# Antibody variants against a 12.4 kDa protein of phage T4

A loop phenylalanine, with several antibody side chains gathered around it, marks this site on the uncharacterized 12.4 kDa protein from the nrdA-td intergenic region of Enterobacteria phage T4. The binder is an Fv with a heavy chain (HC) and a light chain (LC). All structures and effects on binding here are computed, not measured.

Target: MTNYSSVGRLCRVVNKYKSDFDVNIHRGTFWGNYVGKDAGSREAAIELFKKDFIRRIKSGEITKAHLEPLRGMRLGCTCKPKPCHGDIIAHIVNRLFKDDFQVEDLCN

Starting design: VH: QVQLVQSGAEVKKPGSSVKVSCKASGGSFSINSYSWVRQAPGQGLEYLGYIDAYHGYTRYNQKFKGRVTITADKSTSTAYMELSSLRSEDTAVYYCARPLWLAHYGSYFEYWGQGTMVTVSS VL: DVVMTQSPLSLPVTLGQPASISCRSSQSFVYGDEYRLLYWFQQRPGQSPRRLIYKVSKRASGVPDRFSGSGSGTDFTLKISRVEAEDVGVYYCMQDLEDLYTFGQGTKLEIK

Numbering is sequential along each chain, not an antibody scheme. Binder residues carry HC or LC; the rest are the target's. Each step starts from the parent, the best design so far.

## HC Asn52, HC Asp57 and LC Asn31

With asparagine in place of HC Asp52, aspartate in place of HC Tyr57 and asparagine in place of LC Tyr31, the design is predicted to roughly match the parent. HC Asp57 forms a salt bridge with target Arg27 and hydrogen bonds to Tyr34 and the Gly28 backbone. However, HC Asn52 loses the hydrogen bond to the Phe30 backbone, and LC Asn31 leaves Tyr17. Gains and losses may cancel, and the parent stays.

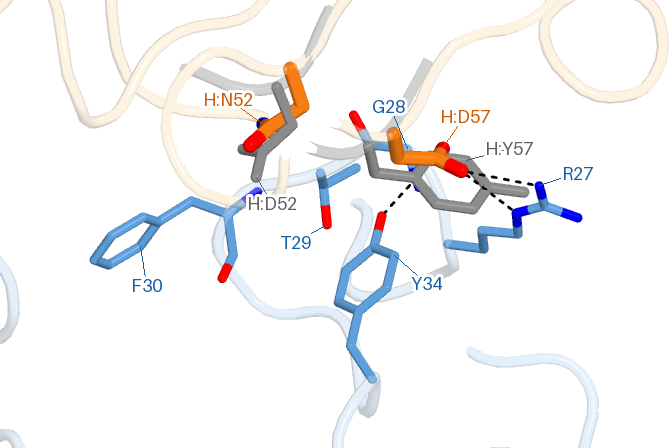
Aspartate in place of HC Tyr57 and asparagine in place of HC Asp52 near Arg27, Phe30 and Tyr34, with old side chains gray, new ones orange and target residues blue. Here and below, any dashes link polar atoms that lie close in one sampled model; the text counts only contacts that most of the models share.

## HC Leu54

Modeling suggests that leucine in place of HC Tyr54 costs affinity. The tyrosine lies against target Phe30 and Arg56 and hydrogen-bonds to Glu61, while leucine keeps only Phe30. The ring's reach and its hydroxyl probably both matter. The change is dropped.

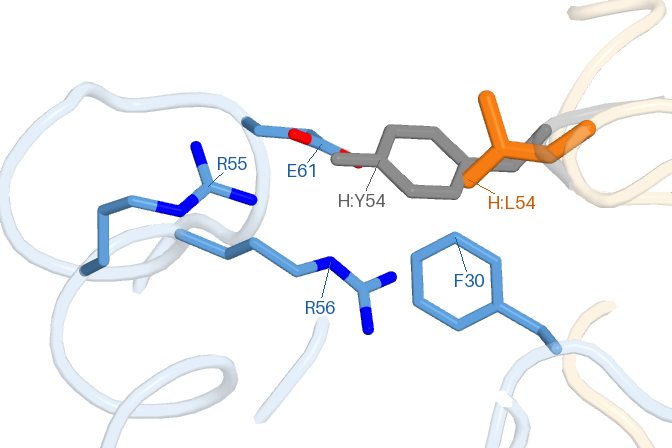
Leucine in place of HC Tyr54, with target Phe30, Arg56 and Glu61.

## HC Gly103, HC Val105 and LC Phe37

Consider glycine in place of HC Ala103, valine in place of HC Tyr105 and phenylalanine in place of LC Leu37. Predicted affinity rises, and this becomes the parent.

Where alanine only grazed the target, HC Gly103 makes a backbone-to-backbone hydrogen bond with Asn24. HC Val105 keeps the backbone bond to Asp22 and packs against it as well as Phe21, which LC Phe37 now also covers. Smaller side chains may let CDR-H3 settle along the target loop, though no single change can be credited.

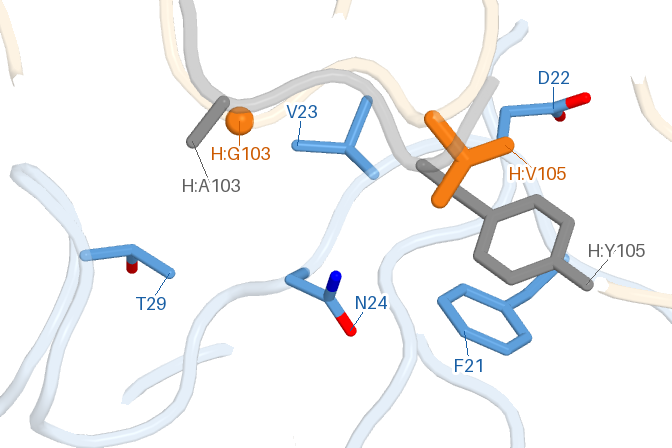
Valine in place of HC Tyr105 and glycine in place of HC Ala103, with target Phe21, Asp22 and Asn24.

## HC Thr50, HC Leu54 and HC Tyr105

A design with threonine in place of HC Tyr50, leucine in place of HC Tyr54 and tyrosine in place of HC Val105 is expected to bind far worse than the parent. HC Thr50 no longer reaches target Gly28, HC Leu54 again gives up Arg56 and Glu61, and HC Tyr105 loses the packing against Asp22. The leucine, unfavorable alone, probably explains part of the loss. None is kept.

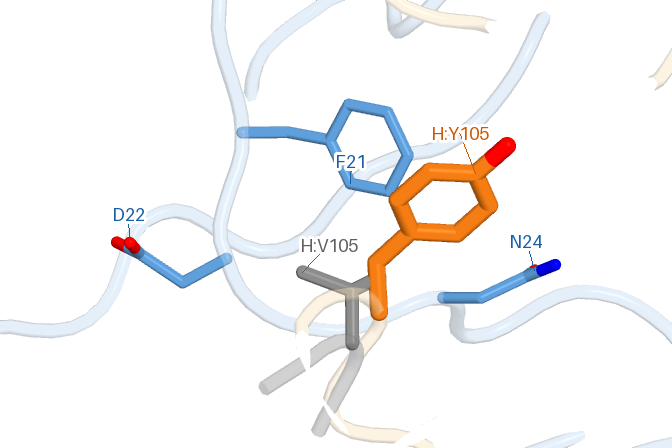
Tyrosine in place of HC Val105, with target Phe21, Asp22 and Asn24.

## HC Met31, HC Glu105 and LC Arg99

With methionine in place of HC Ile31, glutamate in place of HC Val105 and arginine in place of LC Asp99, predicted binding falls far below the parent's. The old residues touch target Phe30 and His66, Phe21 and Asp22, and His26, respectively. The variant cannot be placed reliably, so contacts cannot explain the result, and repulsion between the glutamate and Asp22 is only a guess. The parent stays.

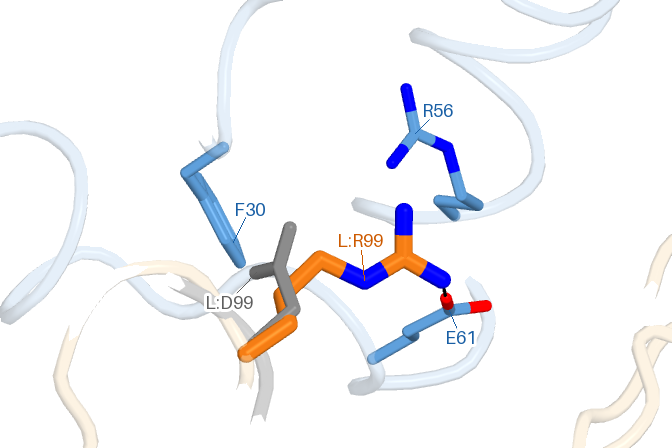
Arginine in place of LC Asp99, with the old binder overlaid on the new pose and target Phe30, Arg56 and Glu61 drawn.

## HC Arg101

Modeling suggests that arginine in place of HC Trp101 leaves affinity about the same. Tryptophan rests on target Val23 and Pro69, whereas arginine lies against Tyr4. A long side chain can apparently find alternative packing here. The parent keeps tryptophan.

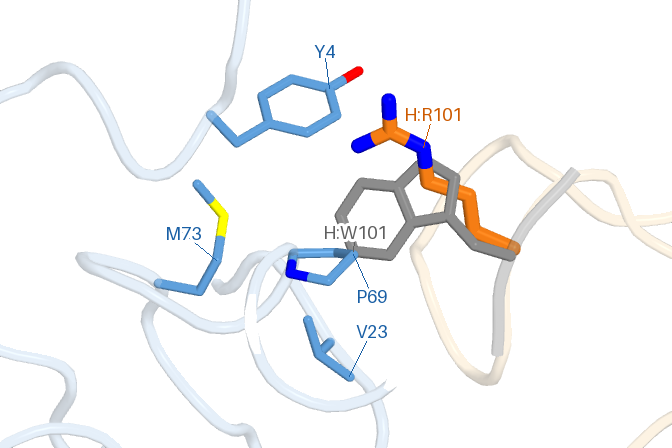
Arginine in place of HC Trp101, with target Tyr4, Val23 and Pro69.

## HC His105, LC Leu32 and LC Asn99

Consider histidine in place of HC Val105, leucine in place of LC Gly32 and asparagine in place of LC Asp99. Computed affinity is probably lowered. HC His105 keeps the backbone bond to target Asp22 but not the packing against it, LC Asn99 loses the hydrogen bond to His26, and LC Leu32 finds no lasting partner. Either loss could contribute, and the changes are dropped.

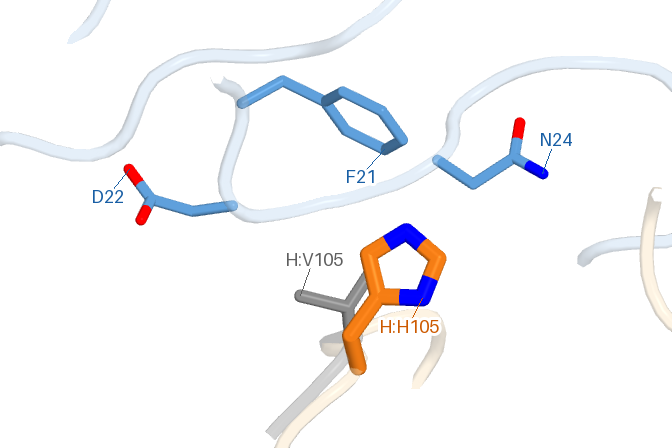
Histidine in place of HC Val105, with target Phe21, Asp22 and Asn24.

## HC Asp57, LC Gly34 and LC Tyr99

A design with aspartate in place of HC Tyr57, glycine in place of LC Glu34 and tyrosine in place of LC Asp99 is expected to bind slightly better. It becomes the parent.

LC Tyr99 trades a hydrogen bond to target His26 for bonds to Asn24 and the Arg27 backbone, and lies across Asn24, Gly28 and Thr29. HC Asp57 gives up packing against Arg27 and Gly28 but hydrogen-bonds to Tyr34, while LC Gly34 loses contact with Asp20. The new tyrosine may cover part of what the old one vacates, but its effect is not isolated.

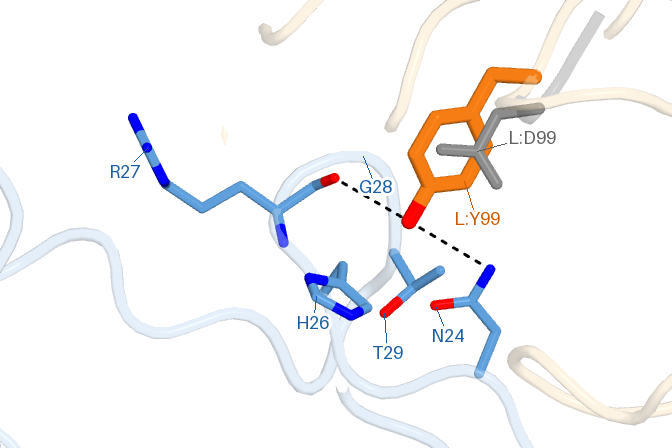
Tyrosine in place of LC Asp99, with target Asn24 and His26 through Thr29.

## HC His28, HC Ser55 and HC Met105

Modeling suggests that, with histidine in place of HC Ser28, serine in place of HC His55 and methionine in place of HC Val105, the binder loses a great deal of affinity. The pose shifts, and neither HC Ser55 nor HC Tyr54 packs against target Phe30. HC Met105 loses packing against Asp22, while HC His28, like serine, only brushes His66. Uncovering Phe30 is a plausible cause. The parent stays.

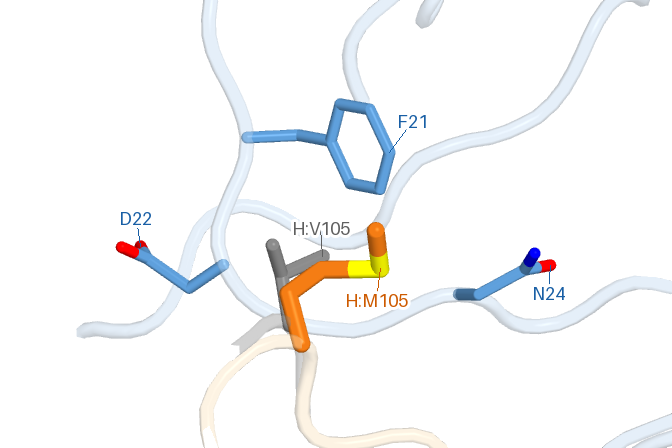
Methionine in place of HC Val105, with target Phe21, Asp22 and Asn24.

## HC Gln102, HC Thr103 and HC Ile104

With glutamine in place of HC Leu102, threonine in place of HC Gly103 and isoleucine in place of HC His104, the design is predicted to underperform the parent. HC Gln102 loses leucine's hold on target Phe30 and Trp31, and HC Ile104 leaves Val23. HC Thr103 keeps the Asn24 bond and adds contacts with Val23 and Trp31, apparently too little to compensate. A polar amide may suit this aromatic patch poorly. None is kept.

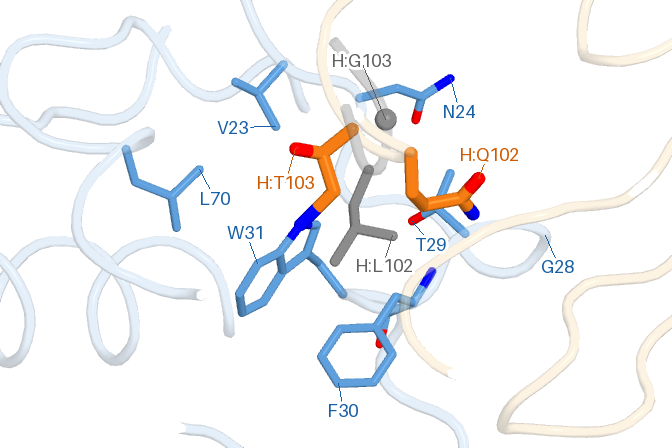
Threonine in place of HC Gly103 and glutamine in place of HC Leu102, with target Val23, Asn24, Phe30 and Trp31.

## HC Pro102

Consider proline in place of HC Leu102. Predicted affinity is raised, and this becomes the parent. Proline keeps the packing against target Phe30 and the hydrogen bond from its own backbone to Trp31, but no longer packs against Trp31. The contacts do not explain the gain; proline's constrained backbone may hold CDR-H3 in its bound shape.

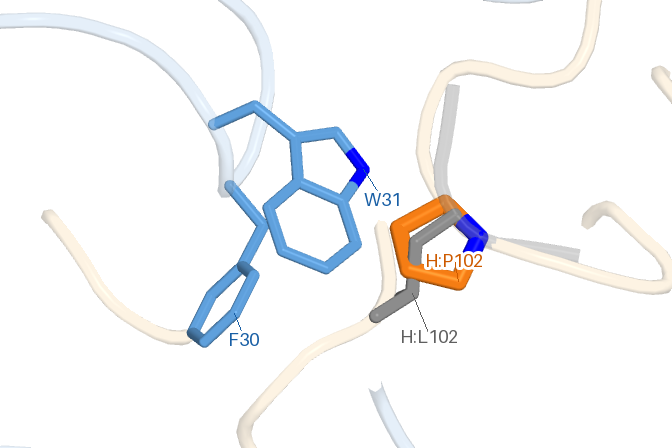
Proline in place of HC Leu102, with target Phe30 and Trp31.

## HC Phe102, LC Asp31 and LC Phe55

A design with phenylalanine in place of HC Pro102, aspartate in place of LC Tyr31 and phenylalanine in place of LC Lys55 is expected to bind worse. LC Phe55 packs against target Phe21 but forfeits the salt bridges to Asp20 and Asp22, and LC Asp31 loses the packing against Lys16 and Tyr17. HC Phe102 adds contact with Thr29. The pose also shifts, so the cause is hard to assign. The parent stays.

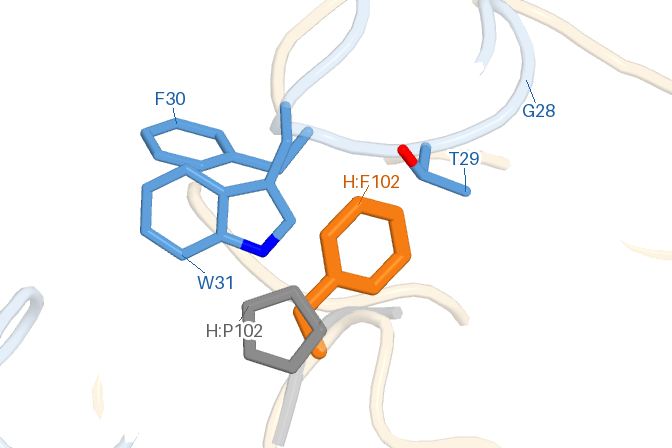
Phenylalanine in place of HC Pro102, with target Gly28 through Trp31.

## HC Asn105, LC Glu31 and LC Tyr55

With asparagine in place of HC Val105, glutamate in place of LC Tyr31 and tyrosine in place of LC Lys55, predicted binding roughly matches the parent's. HC Asn105 preserves valine's contacts and adds a hydrogen bond to the target Phe21 backbone. LC Glu31 retains Tyr17 but not Lys16. LC Tyr55 keeps lysine's bond to the Phe21 backbone and loses the salt bridges, but also removes a positive charge near Arg74, which may offset the cost. The changes are not kept.

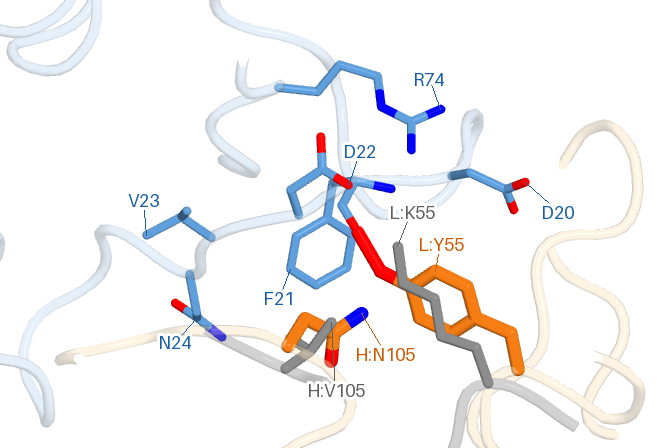
Asparagine in place of HC Val105 and tyrosine in place of LC Lys55, with target Asp20, Phe21, Asp22 and Arg74.

## LC Asn31

Modeling suggests that, with asparagine in place of LC Tyr31, the binder retains about the same affinity. Asparagine still lies against target Tyr17, though not Lys16, so an aromatic ring seems dispensable here. The parent stays.

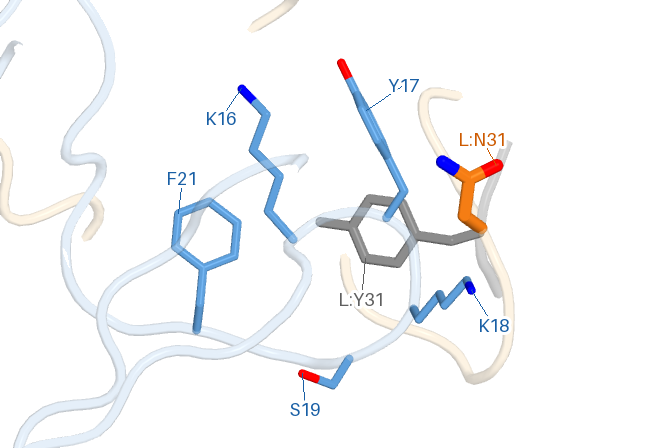
Asparagine in place of LC Tyr31, with target Lys16 and Tyr17.

## The resulting design

The best design overall comes from the HC Pro102 step and is predicted to bind far better than the start. It carries HC Asp57, HC Pro102, HC Gly103, HC Val105, LC Gly34, LC Phe37 and LC Tyr99.

Final design: VH: QVQLVQSGAEVKKPGSSVKVSCKASGGSFSINSYSWVRQAPGQGLEYLGYIDAYHGDTRYNQKFKGRVTITADKSTSTAYMELSSLRSEDTAVYYCARPLWPGHVGSYFEYWGQGTMVTVSS VL: DVVMTQSPLSLPVTLGQPASISCRSSQSFVYGDGYRFLYWFQQRPGQSPRRLIYKVSKRASGVPDRFSGSGSGTDFTLKISRVEAEDVGVYYCMQDLEYLYTFGQGTKLEIK

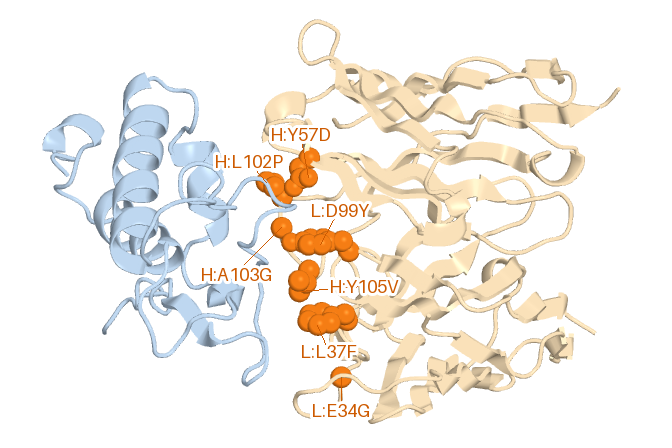
The final complex, with the target pale blue, the binder pale orange and side chains that differ from the start as orange spheres.

## What the target wants

The predictions favor enclosing target Phe30 with nonpolar and ring side chains: HC Ile31, HC Tyr54, HC His55 and HC Pro102. Single changes support the tyrosine, which also reaches Arg56 and Glu61, and the proline. Each outranks leucine.

Along target Phe21 to Asn24, they favor backbone pairing through compact residues, HC Gly103 and HC Val105, flanked by aromatic LC Phe37 and LC Tyr99. This evidence comes from grouped changes, as does the tolerance for HC Asn105 and for tyrosine in place of LC Lys55. HC Arg101 and LC Asn31 are each tolerated alone.

The predictions argue against stripping packing from Phe30 or shortening HC Tyr54. They also caution against long or bulky replacements for HC Val105: every such variant ranks lower or probably lower, though always alongside other changes.